The target is Poly A polymerase head domain-containing protein.

Target sequence: MKIDLSKLNYSFKKKPVLVGGGAMEYYGLRKSGKDIDFVAHDDDVFELIKLYPHRVKDLFGDLGVCPHIFEIWRTICYFDYSYYKENAIEKDDYYIISLEKLLVMKALAMKKAKYLKDVHLITEHILSNQGLKYEEQRRLNKRILSQIENIVYIEKTD

Starting binder sequence: MTDEENIKAKREEFGGFNAASREIASNIVAYLGANKDLGVSDEEKSEAIEAIMKEAFKKHVKNPILKEYFGVN

Modelled complex:
């Protein structure tokens, strides 16, 4: 999946962070909805507001600019660009929110039944990946131990 | 307050958000994993998840304005 930002006619100073349904689709959890949600640095949001002054939204204190299908937020649920960027997956033109933070974002929005379903989708994905990581770590530990001469196994007997 | 002091203060507050975020995600996964097949209603799940979030924000977020925003004074 690749999202084309060129329709904004704007070059971001700092790569925006993909959140919401676009991030759900990136992780293969479900198809994105109609809108594409980003969180962007203040410097870029205020420049975009100058370019699209008739597309500004303020939803309960979260300020955004929403040209075309894009919704570009300064904050979502009080969290800002620095929060959403940390541990995000870097792509050529944007970041992808970490799966951990996507879960938290969906949980905060959970008053709608749709978003509880999203919490379940993300949780199942995390649980599946944890099992895979655990098995990989155990295999690595066994390989490391087999390379050590004179290692003594202390088997638990009681 | 200097710019360096402001950056440090934001970093410390941001660290609290990251700690809360990790705890919330971990506890939601543990809760829903443990209750996957137990017939818990969506309302009960929503209440448990809200409690998980509030407890994590209460522990980790120190700014009183943010505590009020998340309802965890």
């Amino acid at each position: 999946m690749k999202i084309d930002l060129s329709k904004l006619n704007y070059s971001f100073k700092k790569k925006p962070v993909l959140v919401g349904g676009g991030a759900m689709e990136y992780y293969g959890l479900r198809k994105s909805g109609k809108d594409i949600d980003f969180v962007a640095h203040d410097d870029d949001v205020f420049e975009l507001i100058k370019l699209y002054p008739h597309r500004v939204k303020d939803l309960f204190g979260d300020l955004g600019v929403c040209p075309h299908i894009f919704e570009i937020w300064r904050t979502i649920c009080y969290f800002d660009y620095s929060y959403y960027k940390e541990n995000a997956i870097e792509k050529d033109d944007y970041y992808i929110i970490s799966l951990e933070k996507l879960l938290v974002m969906k949980a905060l929005a959970m008053k709608k039944a749709k978003y509880l379903k999203d919490v379940h989708l993300i949780t199942e994905h995390i649980l599946s990946n944890q099992g895979l990581k655990y098995e990989e770590q155990r295999r690595l530990n066994k390989r490391i131990l087999s390379q050590i001469e004179n290692i003594v196994y202390i088997e638990k007997t009681d | 307050m200097t710019d360096e002091e402001n950056i440090k203060a934001k970093r410390e507050e941001f660290g609290g958000f990251n700690a809360a975020s990790r705890e919330i995600a971990s506890n939601i996964v543990a809760y829903l994993g443990a209750n996957k097949d137990l017939g818990v209603s969506d309302e009960e799940k929503s209440e448990a998840i809200e409690a998980i979030m509030k407890e994590a924000f209460k522990k980790h977020v120190k700014n009183p304005i943010l505590k009020e925003y998340f309802g965890v004074n």

Nothing here has been measured: all structures and all effects on binding are a model's predictions.

## Variant 1: F17L

What does F17L, in the binder's first helix, do to the starting design?

Result: Predicted binding is improved, and this variant becomes the incumbent. F17 lies against the target's F79 and Y83, whereas L17 keeps only F79 and the binder settles into a shifted pose. A smaller hydrophobic side chain may let the helix sit more comfortably beside these aromatic rings.

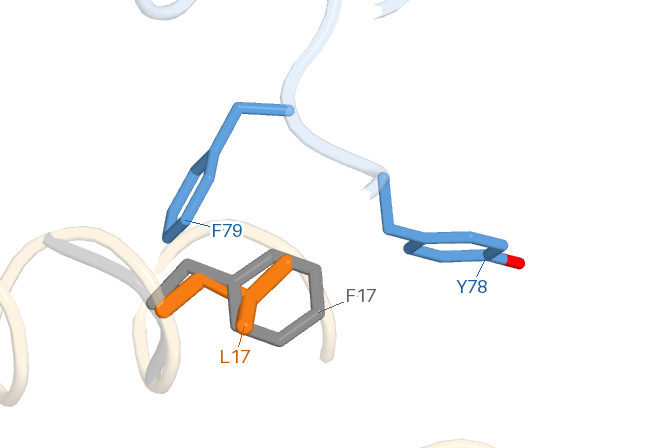
F17L near target Y78 and F79, with the old binder laid onto the new pose, the old side chain gray, the new one orange and target residues blue. These views use one predicted model apiece and draw its polar contacts as dashes; the text follows the consensus of the predictions, so the two can differ.

## Variant 2: D42E

Does lengthening an acidic side chain in the binder's second helix, with D42E, matter?

Result: Predicted binding is essentially unchanged, so D42 stays. Glutamate keeps the contact with target L116 and adds a hydrogen bond to target H120, while the pose shifts. The extra bond brings no evident net benefit.

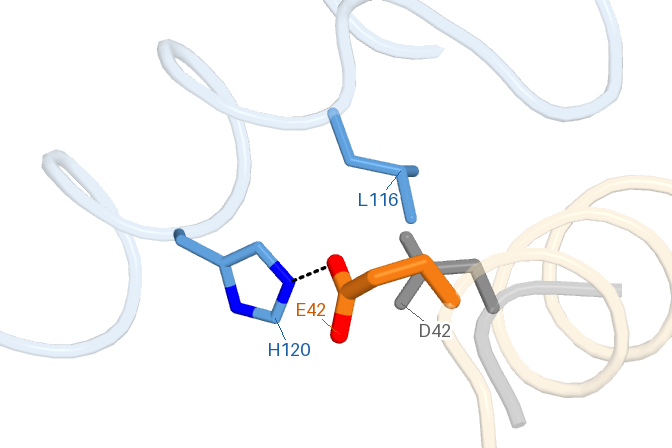
D42E beside the target's L116 and H120.

## Variant 3: F14L

How does the binder fare with F14L, which trades a ring in its first helix for an aliphatic side chain?

Result: The modelled interface improves, and the edit is carried forward. In the incumbent, F14 rests against target D80; L14 instead meets target S82 and Y83. Binder L17 also gains contact with Y83, and binder K36 forms a salt bridge with target E124. Leucine seems to allow a better seating that extends well beyond the edited position.

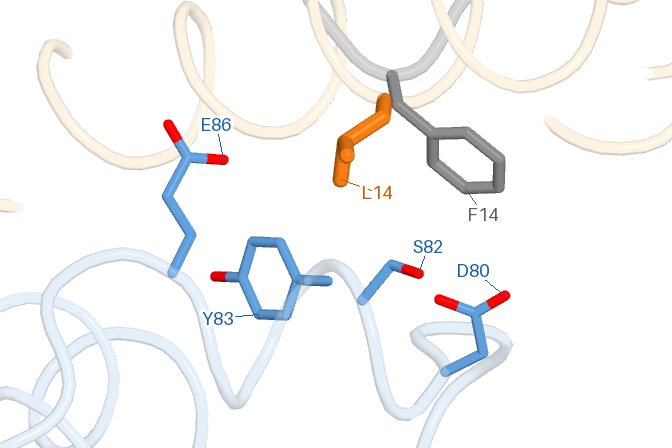
F14L with target D80, S82, Y83 and E86.

## Variant 4: S21V

What happens when S21V replaces a small polar residue in the binder's first helix with a branched hydrophobic one?

Result: The variant scores below the incumbent and is set aside. S21 both touches target Y83 and hydrogen-bonds to it. Valine contacts the target's Y83, K101 and V104 but cannot make that bond, and binder L14 loses touch with target S82. The added bulk apparently fails to make up for the hydroxyl.

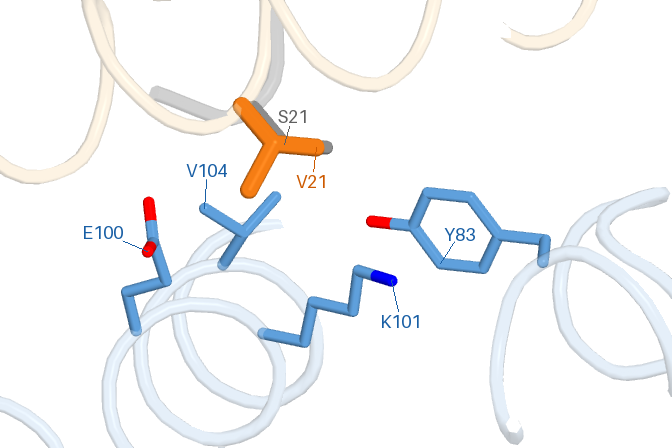
S21V among target Y83, E100, K101 and V104.

## Variant 5: I49K

What is the effect of placing a positive charge in the binder's second helix with I49K?

Result: Predicted binding is sharply reduced, and I49 is retained. The isoleucine sits against target M110. With lysine, the model cannot place the binder reliably, so there are no new contacts to interpret. A plausible cause is the cost of bringing a charge into a hydrophobic contact.

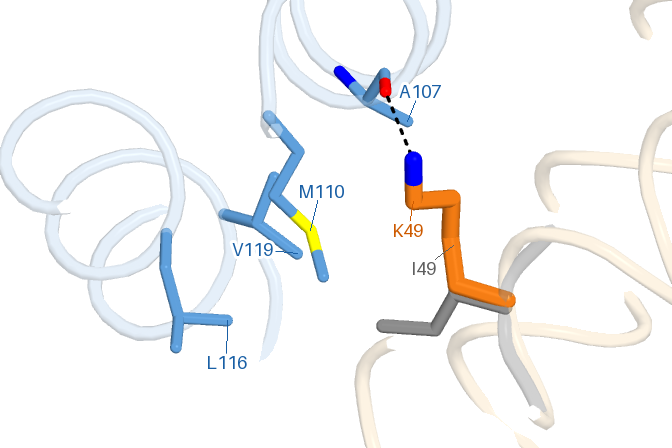
I49K with target A107, M110, L116 and V119.

## Variant 6: L17T and S46D

How do L17T in the binder's first helix and S46D in its second work together?

Result: The pair comes out far behind in the prediction, and neither edit is kept. Position 17 still contacts target F79 and Y83, and position 46 still contacts target M110, so the contacts alone do not explain the drop. Threonine offers the rings less nonpolar surface, and aspartate puts a charge beside methionine; either or both could be responsible.

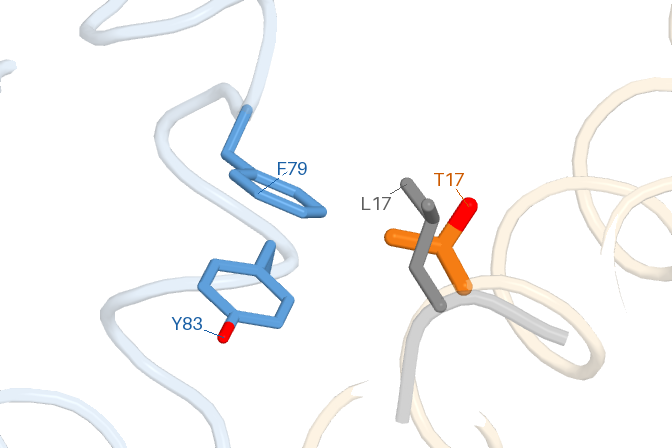
L17T next to the target's F79 and Y83.

## Variant 7: I28L

Does I28L, a swap between isomers in the binder's first helix, make a difference?

Result: The modelled interface deteriorates markedly, so I28 remains. Both residues lie against target L103, which leaves the loss without a visible cause. Isoleucine branches nearer the backbone than leucine does, and the site may depend on that shape as well as on hydrophobicity.

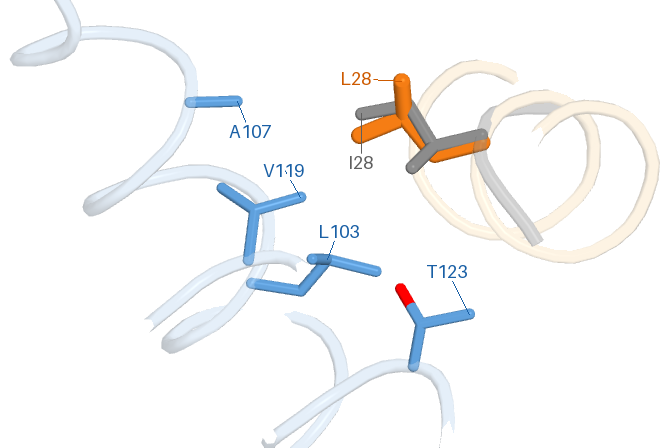
I28L with target L103, A107, V119 and T123.

## Variant 8: Y69G

What follows when Y69G removes a side chain from the binder's third helix?

Result: The variant scores about level with the incumbent, which stays in place. Y69 leans on the target loop residues C77 and Y78, while glycine only grazes Y78. These contacts seem to contribute little, despite the size of the ring.

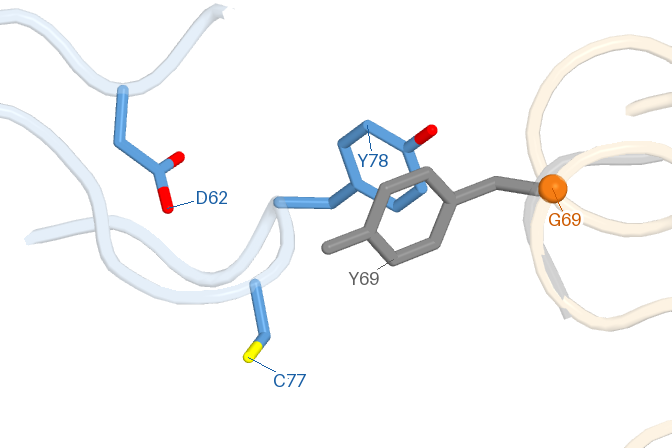
Y69G near target D62, C77 and Y78.

## Variant 9: I49H

How does a polar ring behave in the binder's second helix, with I49H?

Result: This variant scores far below the incumbent and is dropped. Histidine preserves the contact with target M110, but binder K45 loses its hydrogen bond to target H120. Taken with I49K, this suggests that the position needs a nonpolar side chain, and that simply reaching M110 is not enough.

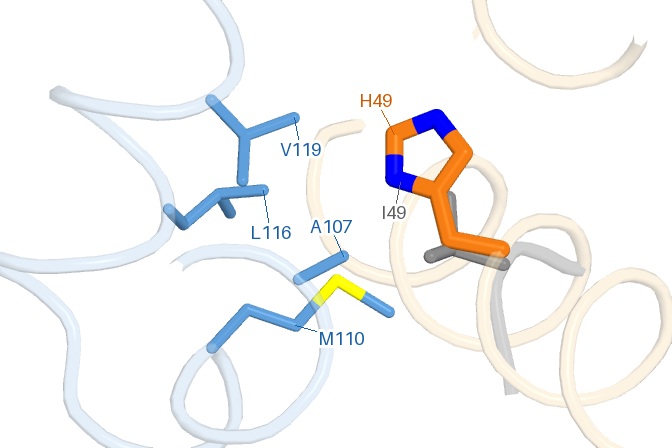
I49H amid the target's A107, M110, L116 and V119.

## Variant 10: N18H and I28M

What comes of combining N18H and I28M, both in the binder's first helix?

Result: Predicted binding is greatly reduced, and both edits are discarded. N18 hydrogen-bonds to target E86 and K101; histidine keeps the E86 bond, loses the other and touches target Y83. M28 extends beyond target L103 to A107 and V119. Meanwhile, binder L14 loses target S82 and Y83, and binder L17 also loses Y83. The helix appears less well seated, though the effect cannot be assigned to either edit alone.

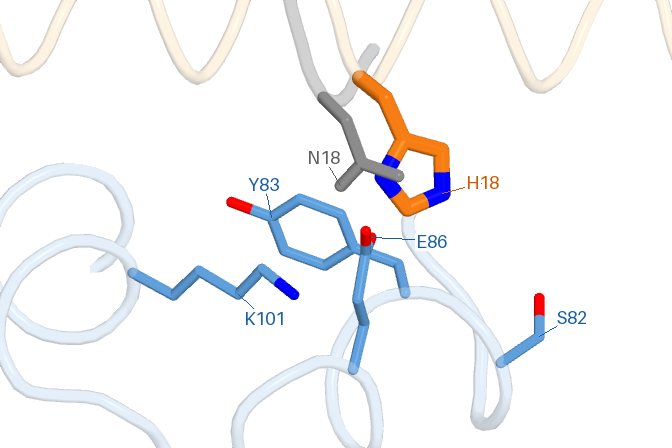
N18H with target S82, Y83, E86 and K101.

## Variant 11: E13N and Y31P

How does the binder respond to E13N and Y31P in its first helix?

Result: The variant falls far behind in the prediction and is not pursued. E13 only brushes target Y78 and Y31 has no consistent target partner, yet the edited binder has no dependable modelled position. Proline lacks the backbone hydrogen that a helix uses for bonding, so a disturbed fold is a reasonable guess, although Y31P is not tested alone.

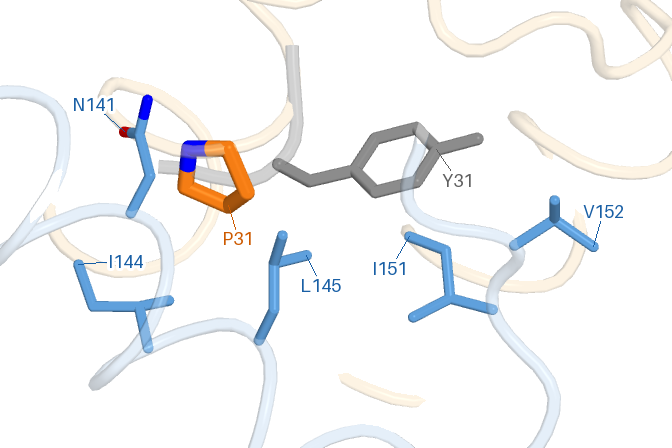
Y31P with target N141, I144, L145, I151 and V152.

## Variant 12: A48R

What does a long, charged side chain do when A48R introduces it into the binder's second helix?

Result: Predicted binding is about the same, and the incumbent keeps A48. Neither alanine nor arginine makes lasting contact with the target. That probably explains why a charge is tolerated here but not at neighboring position 49.

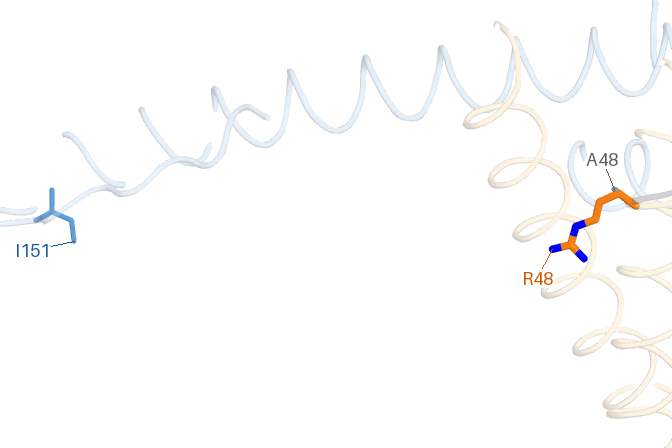
A48R shown with the target's I151.

## Variant 13: S46K and M53I

Where do S46K and M53I, both in the binder's second helix, leave the design?

Result: The pair comes out roughly even in the prediction and is not adopted. K46 adds target L116 to serine's contact with M110, and I53 meets target A107 and L108 just as methionine does. Both edits may be neutral, or a gain from one may offset a loss from the other.

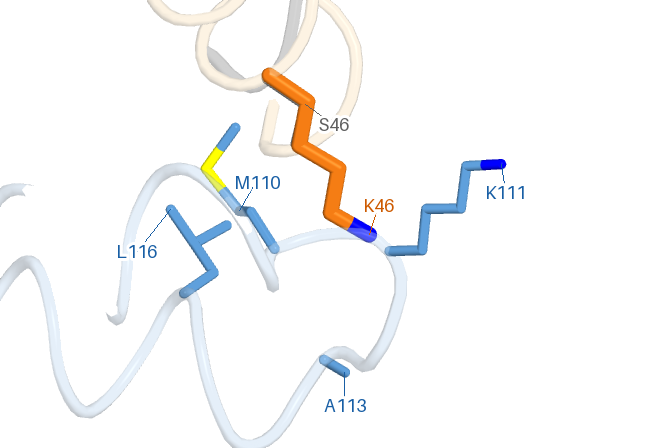
S46K near target M110, K111, A113 and L116.

## Variant 14: L17F

With L14 now in the binder, what happens if L17F restores the original ring at position 17?

Result: The modelled interface deteriorates, so L17 stays. Phenylalanine touches target Y78 in addition to F79 and Y83, and binder K10 gains a salt bridge with target D80. These gains do not account for the loss, but the outcome agrees with variant 1: leucine seems the better fit, with either residue at position 14.

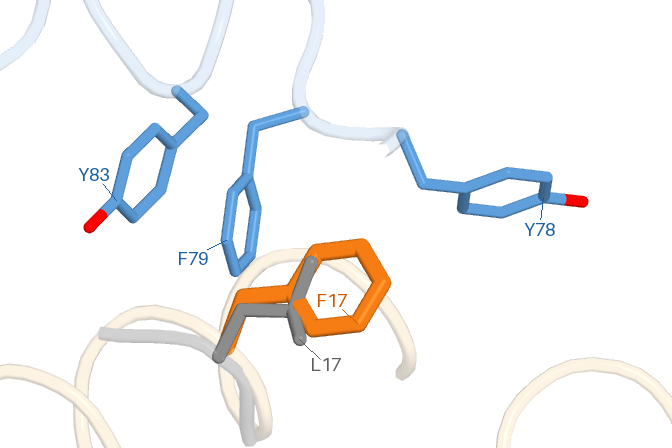
L17F beside target Y78, F79 and Y83.

## Variant 15: D3S and S46I

What is the joint effect of D3S, near the binder's N-terminus, and S46I, in its second helix?

Result: The variant scores above the incumbent and replaces it, carrying both edits forward. Position 3 has no stable contact with the target before or after. I46 spans target M110 and L116, where serine meets only M110. Fuller coverage of this hydrophobic patch is the likelier explanation, though the edits are not separated.

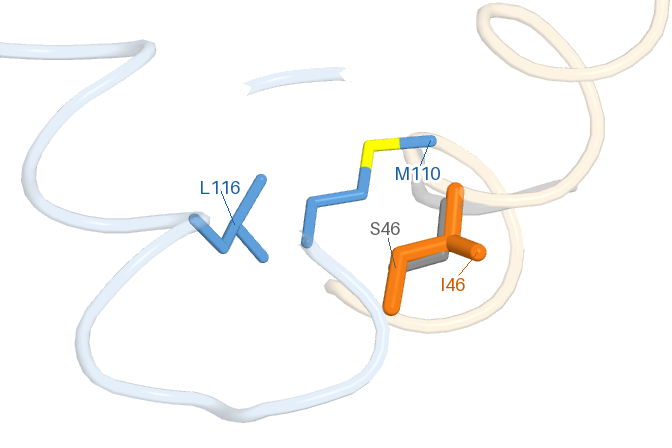
S46I with the target's M110 and L116.

## Variant 16: A25H

How does enlarging a small residue in the binder's first helix, with A25H, play out?

Result: Predicted binding is strongly reduced, and A25 is kept. Alanine sits against target E100. Histidine also reaches target L103, but binder L17 loses its contact with target Y83. The ring may be too bulky for a place where the helices approach closely, disturbing the fit farther along.

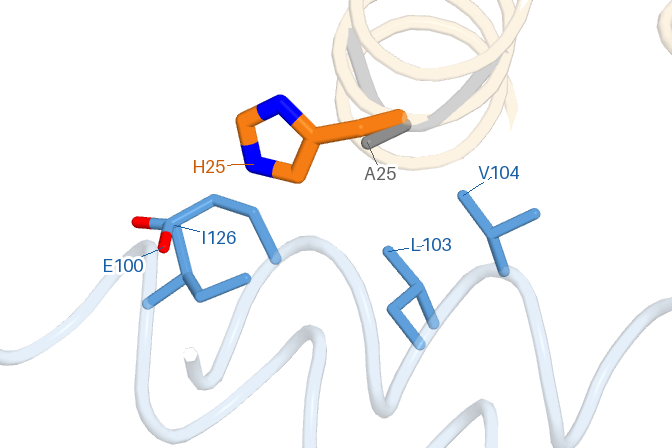
A25H with target E100, L103, V104 and I126, the old binder laid onto the new pose.

## Variant 17: D42A

Does removing a negative charge from the binder's second helix, with D42A, change anything?

Result: Predicted binding is effectively unchanged, and the incumbent stands. Aspartate rests on target L116, which alanine scarcely reaches. Since glutamate is also neutral here, neither charge nor length appears to matter much among the residues tried.

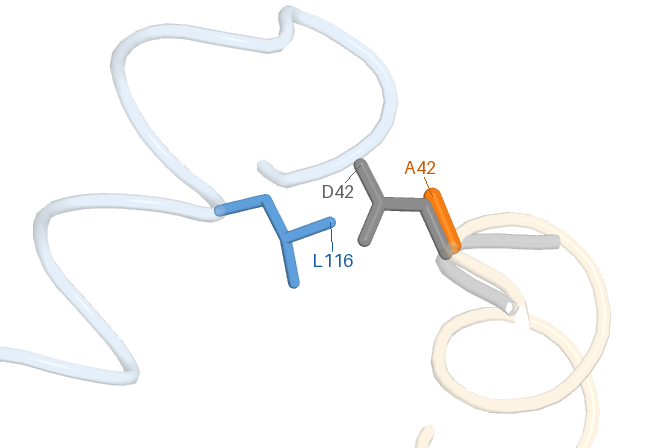
D42A next to target L116.

## Variant 18: M53Q

What happens when M53Q puts an amide of similar length in place of a methionine in the binder's second helix?

Result: The modelled interface deteriorates severely, so M53 remains. Glutamine still contacts target A107 and L108 and adds a hydrogen bond to the A107 backbone. Elsewhere, binder L17 parts from target Y83, and binder N18 loses its bond to target K101. The new bond probably does not repay the cost of moving a polar group out of water onto a hydrophobic surface.

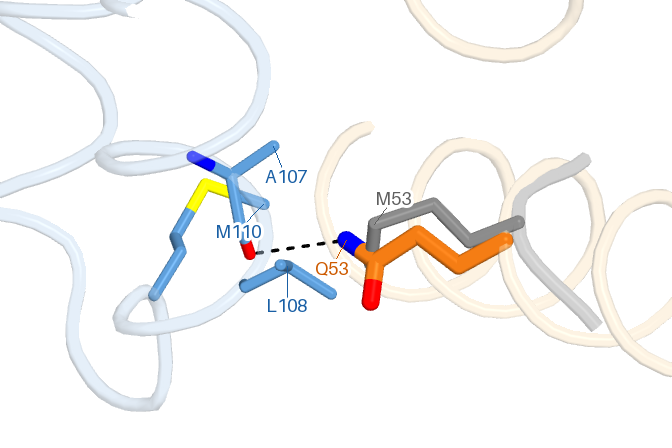
M53Q with target A107, L108 and M110.

## Variant 19: E4D and I46S

How does the binder do with E4D in its first helix and I46S in its second?

Result: The variant comes out behind in the prediction, and neither edit is taken up. Position 4 has no regular target partner with either acid, while S46 only skims the target's M110 and L116, which isoleucine covers. This mirrors variant 15 and strengthens the case for I46, although a second edit is again present.

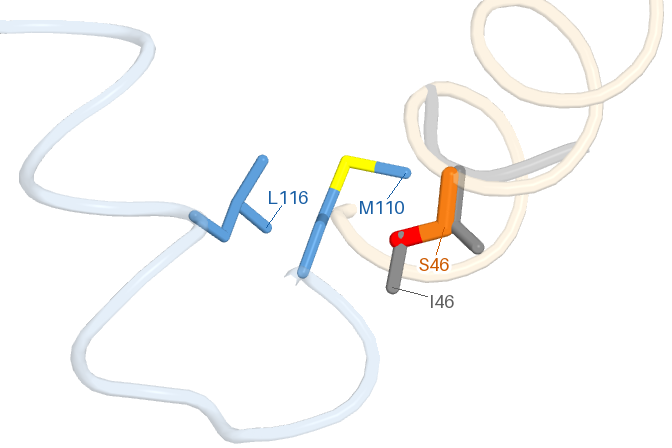
I46S beside the target's M110 and L116.

## The overall best

Variant 15 is the best design in the series. It carries D3S, F14L, F17L and S46I, scores far above the starting binder, and has a confidently predicted interface.

Its sequence: MTSEENIKAKREELGGLNAASREIASNIVAYLGANKDLGVSDEEKIEAIEAIMKEAFKKHVKNPILKEYFGVN

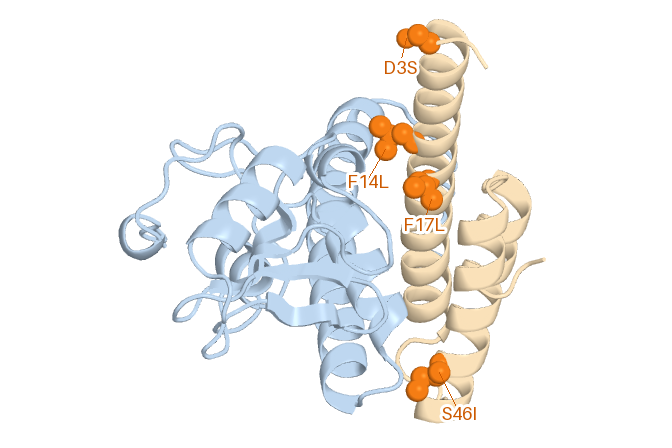
The whole final complex, with the target pale blue, the binder pale orange and the side chains that differ from the start as orange spheres.

## What does this target want from a binder?

The predictions favor well-fitted aliphatic side chains around a few polar contacts. In the binder's first helix, leucine is preferred to phenylalanine at positions 14 and 17, against the target's F79, S82 and Y83. The best design keeps N18 bonded to target E86 and K101, the S21 hydroxyl bonded to target Y83, a small A25 against target E100, and isoleucine at 28 against target L103.

In the second helix, they favor hydrophobic residues: I49 on target M110, M53 on target A107 and L108, and probably I46 across target M110 and L116. Binder V29, L32, F57 and F70, among others, also line the modelled interface but are untested. Binder positions 42, 48 and 69 tolerate the edits tried.

The predictions argue against polar or charged residues at binder position 49, glutamine at 53, valine at 21, a bulky ring at 25, leucine at 28 and, less certainly, proline within the first helix. Extra contacts alone are a poor guide, since several variants gain them locally and still score below the incumbent.